# An antibody Fv on the acidic face of an acyl carrier protein

The binder covers a surface of a Burkholderia acyl carrier protein that has two neighbouring parts. One is a loop and helical segment rich in acidic side chains, with an exposed phenylalanine. The other is a stretch of alanines, glycine and glutamines near the C terminus. All structures and binding outcomes here are computed predictions, and none comes from an experiment.

Target sequence: MTHTIDITETIHNTCRSVLGIPDLQSDEDFFERGVSSLTIVELQIQIEQLVQRQVPTSKLMAAPTVQGWSQVYREAAAS

Starting Fv: VH: QVQLVQSGSELKKPGASVKVSCKASGYIFTDATMNWVRQAPGQGLEWMGWIRPAIGMTTYAQGFTGRFVFSLDTSVSTAYLQISSLKAEDTAVYYCARRPPRTEGGYVAYTGMDVWGQGTTVTVSS VL: DIQMTQSPSTLSASVGDRVTITCRASQSISLGLAWYQQKPGKAPKLLIYKASNLQSGVPSRFSGSGSGTEFTLTISSLQPDDFATYYCQQLFMVPYTFGQGTKLEIK

Here is the predicted structure of the unmutated complex.
């Protein structure tokens, strides 16, 4: 049985779990919720293992929300 | 009431430095990001970057990664913009502007800059 | 960088007119758009955030719509106080670029 990866749902669930913020909304800025820059990089490593895509860390820092990351990773696959 | 009060206008010669201050009141200074916006005479608005006071993180737009420095003094709830090696092209009005603090929903992204300083005119001429 | 293009650059209108200003993004910015009003010699004033949310204290004749790449600011019945320059700004991804502005003039 094969599952299609939902990039948005995968990123959202991973962020809630790894950051320990179960009520995190997709439009919330990670830094405004107290997440450090180091934690962002650790989260990137875990997400990229799950979605099997890689993006520059600078793009993730530029749009530090679940919505922003979903678009960045989605566009990486399209290119 | 929430206010951002900026330092007065500056007249400078090329090669000098200037430090514009932006004093915040009416909210918890460390709970909101501070943005800097430039407007050259007769021109539109240009986002220069921001500083996140809670963690000291700065982000500069590409044209502002050299001579422009954002800083803070949290003991007096004041943000600073320092411009070194001033050029004639730096002549502009400089605004500070905040995004709403966490207590006013500021953790939600895509919020606009809801409170602006009055602007500081920096004039650079020989 | 995400480029924001406003149209028109200048708009002439009469009191009571319905006016529409358009802002286009060079790539999707989701709902990450704000609208500002600026009068000569004054700081910008936030009107609309997150594409369609009216800022507190802004008259209800102002409205915003759109998502993705195309956004619209509408003034349903133009008042004398509304003659100003209007800017959009994307807040999806740094740098948080502004549109070039739309000057709304009295006809």
């Amino acid at each position: 049985m094969t599952h299609t990866i939902d990039i948005t749902e995968t990123i959202h669930n991973t962020c809630r779990s790894v950051l320990g913020i179960p009520d995190l909304q997709s439009d919330e800025d990670f830094f405004e919720r107290g997440v450090s820059s180091l934690t962002i990089v650790e989260l990137q490593i875990q997400i990229e293992q799950l979605v099997q895509r890689q993006v520059p860390t600078s793009k993730l820092m530029a749009a530090p929300t679940v919505q922003g990351w979903s678009q960045v990773y989605r566009e990486a696959a399209a290119s | 009431q929430v206010q951002l009060v900026q330092s007065g206008s500056e007249l400078k010669k090329p090669g000098a430095s200037v430090k514009v201050s932006c004093k915040a009141s009416g909210y918890i200074f460390t709970d909101a990001t501070m943005n800097w916006v430039r407007q050259a005479p007769g021109q539109g608005l240009e986002w220069m970057g921001w500083i996140r006071p809670a963690i000291g993180m700065t982000t500069y737009a590409q044209g502002f990664t050299g001579r422009f420095v954002f800083s803070l003094d949290t003991s007096v709830s004041t943000a600073y913009l320092q411009i070194s090696s001033l050029k004639a092209e730096d002549t502009a009005v400089y605004y500070c502007a905040r995004r709403p603090p966490r207590t006013e929903g500021g953790y939600v992204a895509y919020t606009g800059m809801d409170v602006w300083g009055q602007g500081t005119t920096v004039t650079v001429s020989s | 960088d995400i480029q924001m293009t406003q149209s028109p650059s200048t708009l002439s209108a009469s009191v009571g007119d319905r006016v529409t200003i358009t802002c286009r993004a060079s790539q999707s910015i989701s709902l990450g758009l704000a609208w500002y009003q600026q009068k000569p010699g004054k700081a910008p004033k936030l009107l609309i955030y997150k594409a369609s949310n009216l800022q507190s204290g802004v008259p209800s004749r102002f409205s915003g719509s759109g998502s993705g790449t195309e956004f619209t600011l509408t003034i349903s019945s133009l008042q004398p106080d509304d003659f100003a320059t209007y800017y959009c700004q994307q807040l999806f991804m740094v740098p948080y670029t502004f549109g070039q502005g739309t000057k709304l003039e009295i006809k």

HC and LC mark residues of the binder's heavy and light chains, numbered sequentially along each chain. Residues without a chain label belong to the target. Each candidate is made from the baseline, the best design so far, and compared with it.

## The heavy chain around Asp29, Phe31 and Glu32

The first candidate has isoleucine in place of HC Arg52, a CDR-H2 residue that forms salt bridges with Asp29 and Glu32 and rests against Phe31. Predicted affinity is far lower, and no reliable binding pose emerges. Isoleucine could suit an aromatic ring, but it probably leaves the carboxylates without a partner.

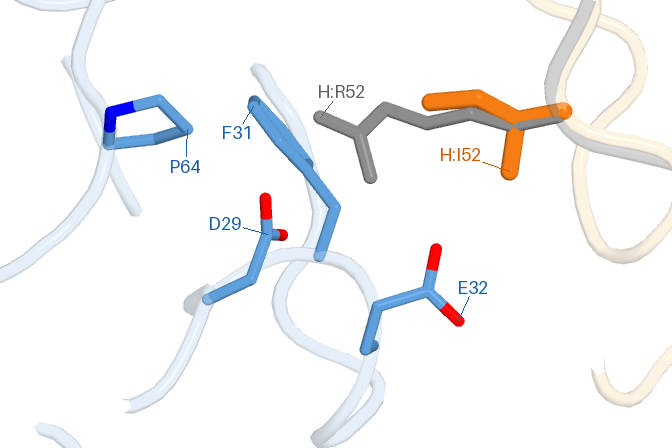
Isoleucine in place of HC Arg52, overlaid on the baseline pose near Asp29, Phe31 and Glu32, with the old side chain gray, the new one orange and target residues blue. Only one of the repeated predictions is pictured each time, with dashes for its possible hydrogen bonds; only those that persist from model to model count as bonds in the text.

Next come serine in place of HC Arg52, asparagine in place of HC Gly106, which grazes Glu32, and arginine in place of LC Lys50, which pairs with Asp27. The result is much lower predicted affinity and an uncertain pose. Losing the charge at HC 52 is a plausible cause, though the other edits may contribute.

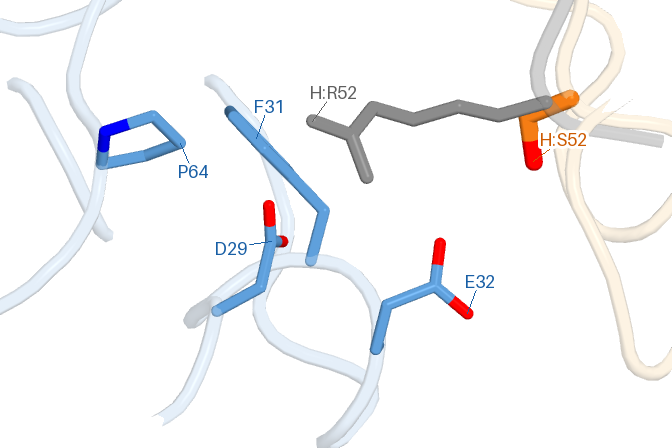
Serine in place of HC Arg52, overlaid on the baseline pose near Asp29, Phe31 and Glu32.

In CDR-H3, a candidate carries aspartate in place of HC Tyr107, which lies against Glu28, Glu32 and Arg33 and makes a backbone hydrogen bond with Asp29. Predicted affinity is sharply lower, with no dependable pose. The edit likely both removes a broad packing surface and brings a negative charge among acids.

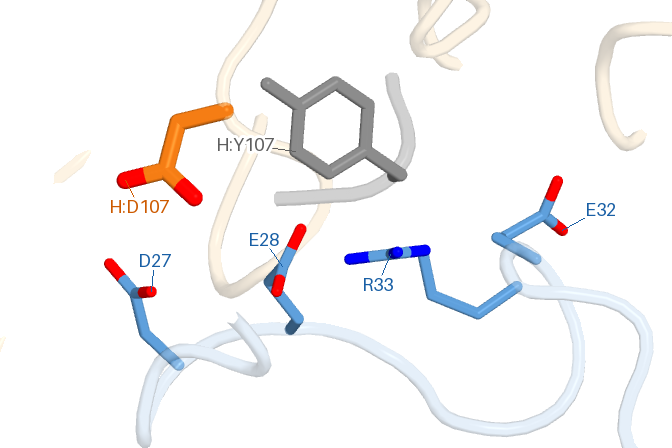
Aspartate in place of HC Tyr107, overlaid on the baseline pose near Glu28, Glu32 and Arg33.

Another combines valine in place of HC Met57, lysine in place of HC Ala109 and threonine in place of HC Tyr110. The methionine packs against Phe31, the alanine bonds backbone to backbone with Asp27, and the tyrosine hydrogen-bonds to Gln67. Predicted affinity is far lower, and the complex is unresolved. Valine and threonine may be too short to reach the old partners, but the effects cannot be separated.

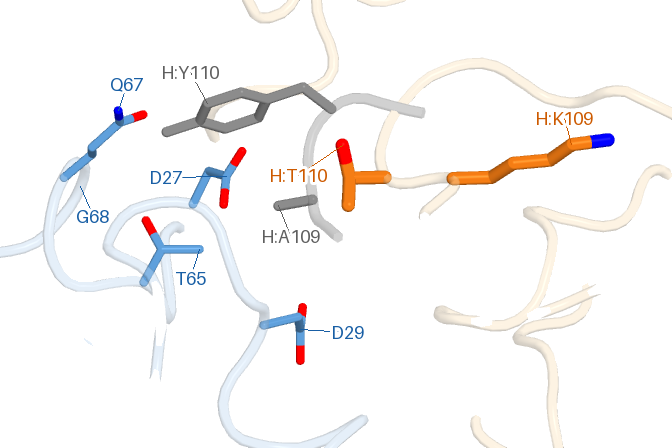
Threonine in place of HC Tyr110 and lysine in place of HC Ala109, overlaid on the baseline pose near Asp27 and Gln67.

The following candidate has methionine in place of HC Asp31, proline in place of HC Trp50 and arginine in place of HC Met57. The aspartate and tryptophan only brush Glu32 and Asp29, respectively, while the old methionine meets Phe31. Again predicted affinity is much lower, without a trustworthy pose. Proline may distort the strand leading into CDR-H2, and arginine may be a poorer neighbour for Phe31.

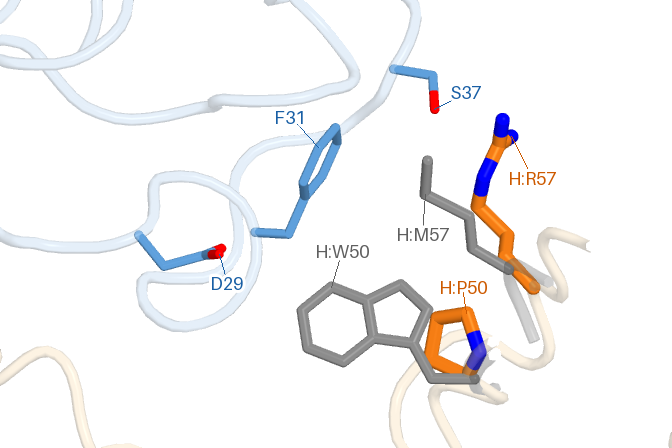
Arginine in place of HC Met57 and proline in place of HC Trp50, overlaid on the baseline pose near Asp29 and Phe31.

## Asp27 and the surrounding contacts

A single edit puts serine in place of HC Val108, a CDR-H3 residue in marginal contact with Asp27. Predicted affinity is far higher, and this candidate becomes the baseline. The serine hydrogen-bonds to Asp27. Elsewhere, HC Arg99 gains a salt bridge with Glu32, HC Tyr110 settles against Asp27, and LC Ser30 bonds to Gln67. A small hydroxyl group seems to suit the carboxylate better than a hydrocarbon does, and may help the whole loop seat itself.

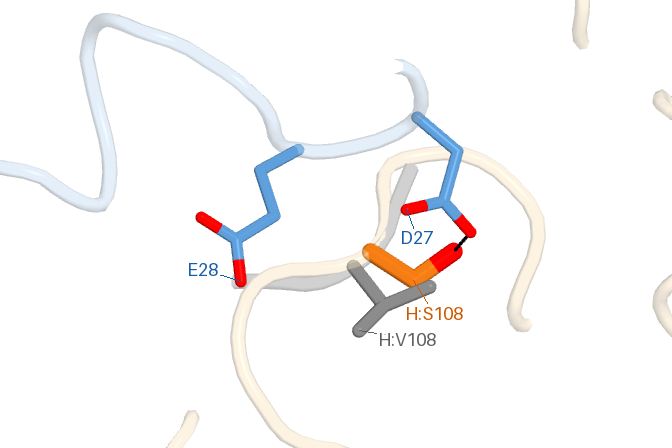
Serine in place of HC Val108, beside Asp27 and Glu28.

On this baseline come lysine in place of HC Arg102, glutamate in place of HC Tyr107 and threonine in place of HC Ser108. The old residues respectively skim Glu32, lie against Glu28 and bond to Asp27. This set gives far lower predicted affinity and no settled pose. Charge repulsion at HC 107 would fit the earlier aspartate result, and threonine's own effect remains unknown.

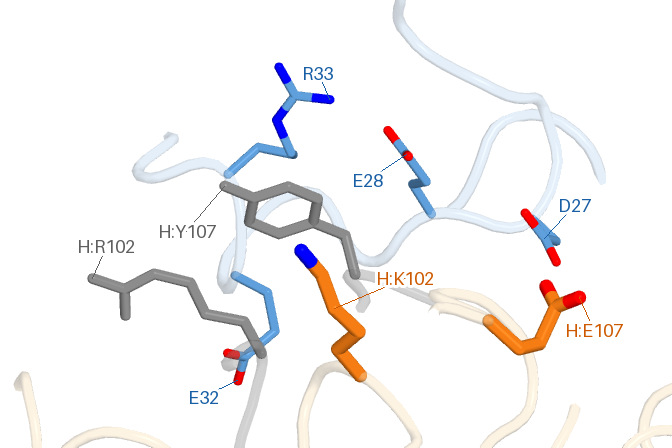
Glutamate in place of HC Tyr107 and lysine in place of HC Arg102, overlaid on the baseline pose near Glu28 and Glu32.

The next has tyrosine in place of HC Asp31, aspartate in place of HC Arg52 and tyrosine in place of LC Ser28. The arginine bridges Asp29 and Glu32, whereas HC Asp31 and LC Ser28 only graze Glu32 and Gln71. Predicted affinity is much lower, and the pose is uncertain. Reversing the charge that faces the acids is the likeliest explanation.

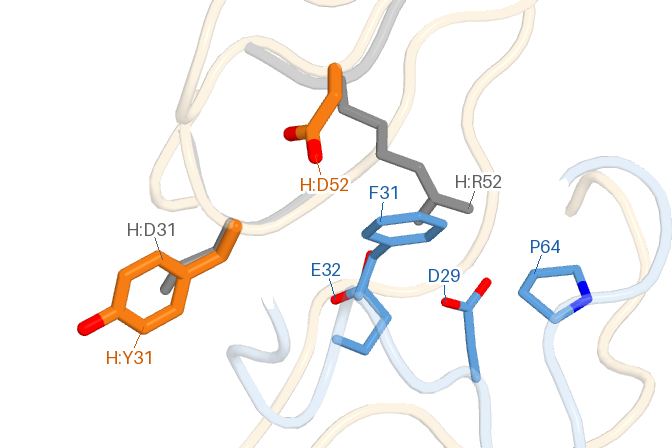
Aspartate in place of HC Arg52 and tyrosine in place of HC Asp31, overlaid on the baseline pose near Asp29 and Glu32.

A candidate spanning both chains has aspartate in place of HC Ser108, tyrosine in place of LC Ser30 and glycine in place of LC Phe92. The serines bond to Asp27 and Gln67, respectively, and the phenylalanine covers Gln67, Gly68 and Gln71. Far lower predicted affinity follows, with no reliable pose. Aspartate could repel Asp27, tyrosine could crowd Gln67, and glycine offers no ring to cover the helix.

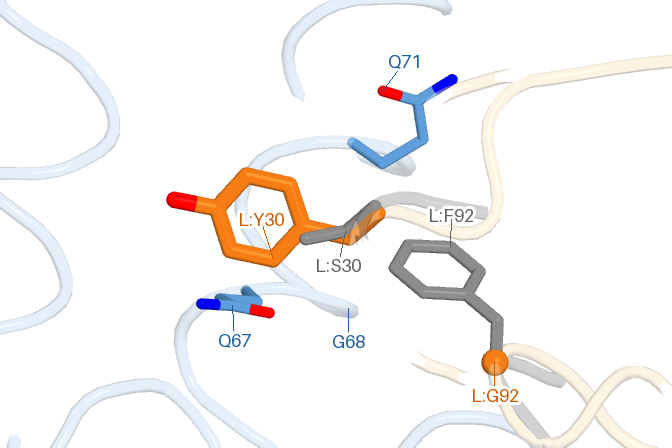
Glycine in place of LC Phe92 and tyrosine in place of LC Ser30, overlaid on the baseline pose near Gln67, Gly68 and Gln71.

Adjacent CDR-H3 edits put asparagine in place of HC Ser108, valine in place of HC Ala109 and proline in place of HC Tyr110. All the old residues contact Asp27, with the alanine also touching Asp29 and the tyrosine bonding to Gln67. Predicted affinity is sharply lower, and no clear pose appears. Proline and a branched valine may bend the backbone away from its pairing with Asp27.

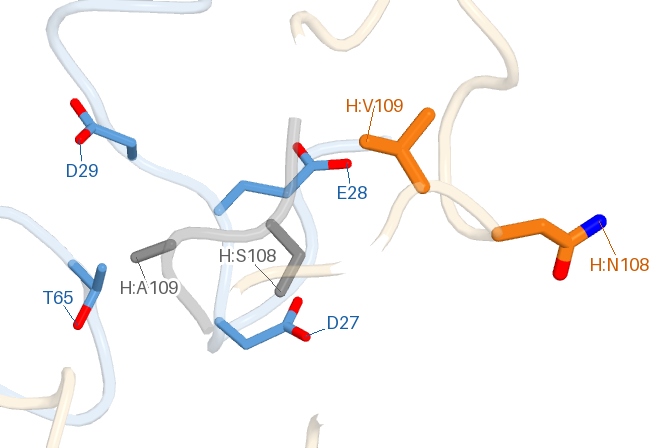
Asparagine in place of HC Ser108 and valine in place of HC Ala109, overlaid on the baseline pose near Asp27 and Asp29.

Then come lysine in place of HC Arg99, aspartate in place of HC Ser108 and histidine in place of LC Met93. The arginine pairs with Asp29 and Glu32, the serine bonds to Asp27, and the methionine rests on Ala62 and Ala63. The candidate has much lower predicted affinity and an unresolved pose. An acid facing Asp27 is again suspect, although no edit is isolated.

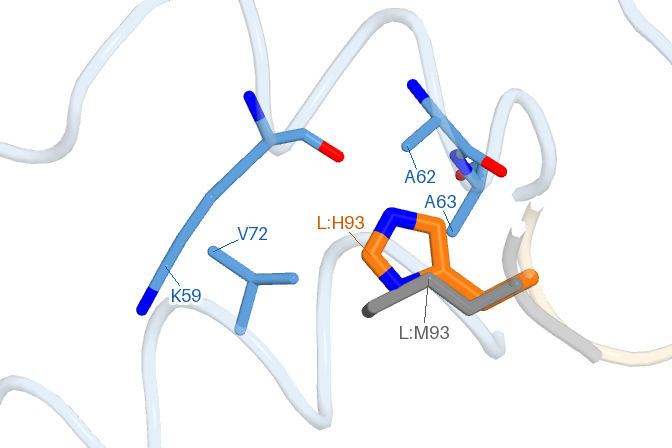
Histidine in place of LC Met93, overlaid on the baseline pose near Ala62, Ala63 and Val72.

A further candidate has only leucine in place of HC Arg52, the partner of Asp29, Phe31 and Glu32. Predicted affinity is far lower, with no convincing pose. Every replacement tried here lacks arginine's reach and positive charge, which suggests that this acidic pocket favors those features.

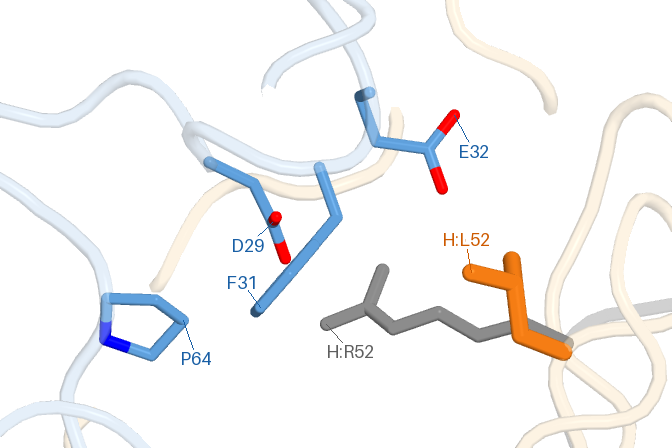
Leucine in place of HC Arg52, overlaid on the baseline pose near Asp29, Phe31 and Glu32.

## The Ala62 to Val72 stretch and the adjoining acids

In CDR-L1, a candidate has isoleucine in place of LC Ser28, which lightly touches Gln71. Predicted affinity is essentially unchanged, so the baseline keeps its serine. The isoleucine packs against Gln71, while HC Tyr110 moves its hydrogen bond from Gln67 to Thr65. Extra packing at this edge appears to bring little net benefit.

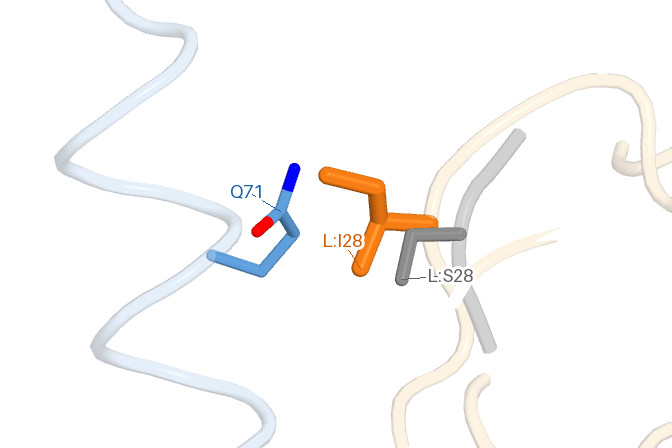
Isoleucine in place of LC Ser28, beside Gln71.

The next set is arginine in place of HC Pro101, tyrosine in place of LC Val94 and arginine in place of LC Tyr96. The proline has no lasting target contact, the valine packs and bonds through its backbone with Ala62, and the old tyrosine grazes Ala62. Predicted affinity is higher, and all three edits enter the baseline.

HC Arg101 lies against Glu32 and bonds to its backbone. LC Tyr94 keeps the Ala62 contacts and extends to Pro64, while LC Arg96 finds no stable partner. HC Tyr110 adds packing on Gln67, and HC Arg99 loses its bridge to Asp29. Added positive charge and a broader ring may both help, but their shares are unknown.

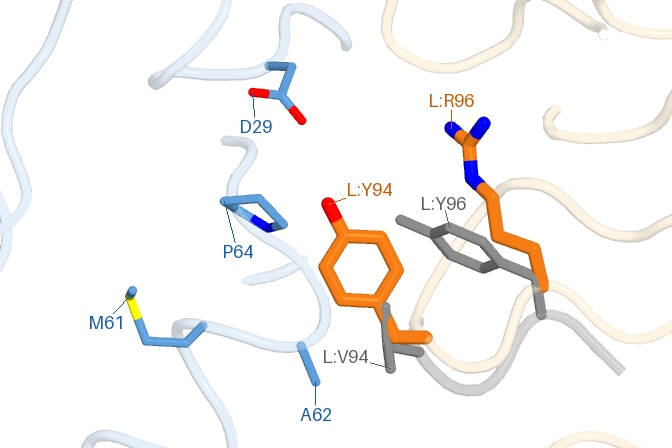
Tyrosine in place of LC Val94 and arginine in place of LC Tyr96, near Asp29, Ala62 and Pro64.

Another candidate has histidine in place of HC Ala32, serine in place of HC Ala109 and tryptophan in place of LC Met93. HC Ala32 makes no steady contact, HC Ala109 pairs with the Asp27 backbone and touches Asp29, and the methionine rests on Ala63. Here predicted affinity is higher, and the edits are kept.

LC Trp93 spreads over Ala62, Ala63 and Val72, and HC Ser109 adds a hydrogen bond to the Asp27 backbone. HC His32 makes no lasting contact. HC Thr33 now packs on Glu32 and HC Trp50 on Phe31 and Glu32, while HC Arg52 gives up its salt bridges and its Phe31 contact. The wider nonpolar cover and added bond plausibly offset that loss, though no edit can be credited alone.

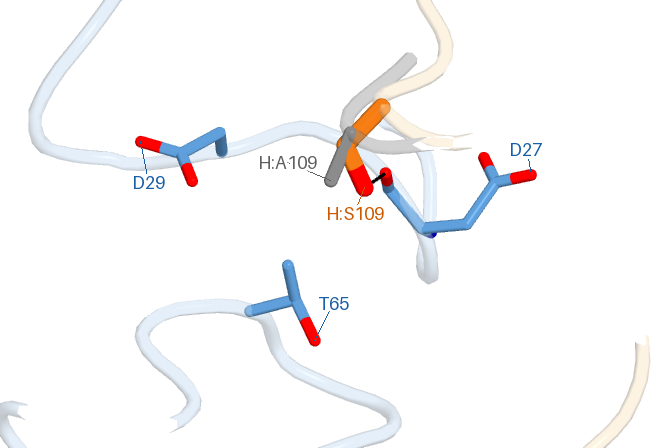
Serine in place of HC Ala109, near Asp27, Asp29 and Thr65.

## The interface as a whole

This last baseline is the best design overall, with a confidently modelled interface and far higher predicted affinity than the start. It carries HC His32, Arg101, Ser108 and Ser109, and LC Trp93, Tyr94 and Arg96.

Final Fv: VH: QVQLVQSGSELKKPGASVKVSCKASGYIFTDHTMNWVRQAPGQGLEWMGWIRPAIGMTTYAQGFTGRFVFSLDTSVSTAYLQISSLKAEDTAVYYCARRPRRTEGGYSSYTGMDVWGQGTTVTVSS VL: DIQMTQSPSTLSASVGDRVTITCRASQSISLGLAWYQQKPGKAPKLLIYKASNLQSGVPSRFSGSGSGTEFTLTISSLQPDDFATYYCQQLFWYPRTFGQGTKLEIK

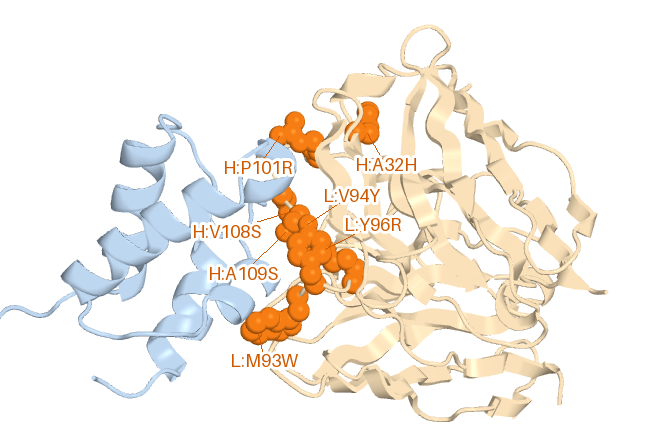
The whole final complex, with the target pale blue, the binder pale orange and side chains that differ from the start as orange spheres.

The predictions favor positive side chains facing the target's acids. In the final model, HC Arg99 and Arg101 pair with Glu32, LC Arg96 with Asp29, and LC Lys50 with Asp27, although HC Arg101 also lies near the like-charged Arg33. HC Arg52 remains against Glu32, bonded to its backbone. Around Asp27, small hydroxyl side chains at HC 108 and 109 are favored, with the clearest evidence for HC Ser108.

Large, mostly aromatic side chains supply the packing. HC Trp50 and Met57 meet Phe31, HC Tyr107 lies on Glu28 and Arg33, and HC Tyr110 spans Asp27 and Gln67. LC Phe92, Trp93 and Tyr94 cover the stretch from Ala62 to Val72.

The predictions disfavor aliphatic replacements for HC Arg52 and an acid at HC 107. Less certainly, because these edits came only in combination, they also argue against acids at HC 52 or 108, prolines at HC 50 or 110, and removing the ring at LC 92.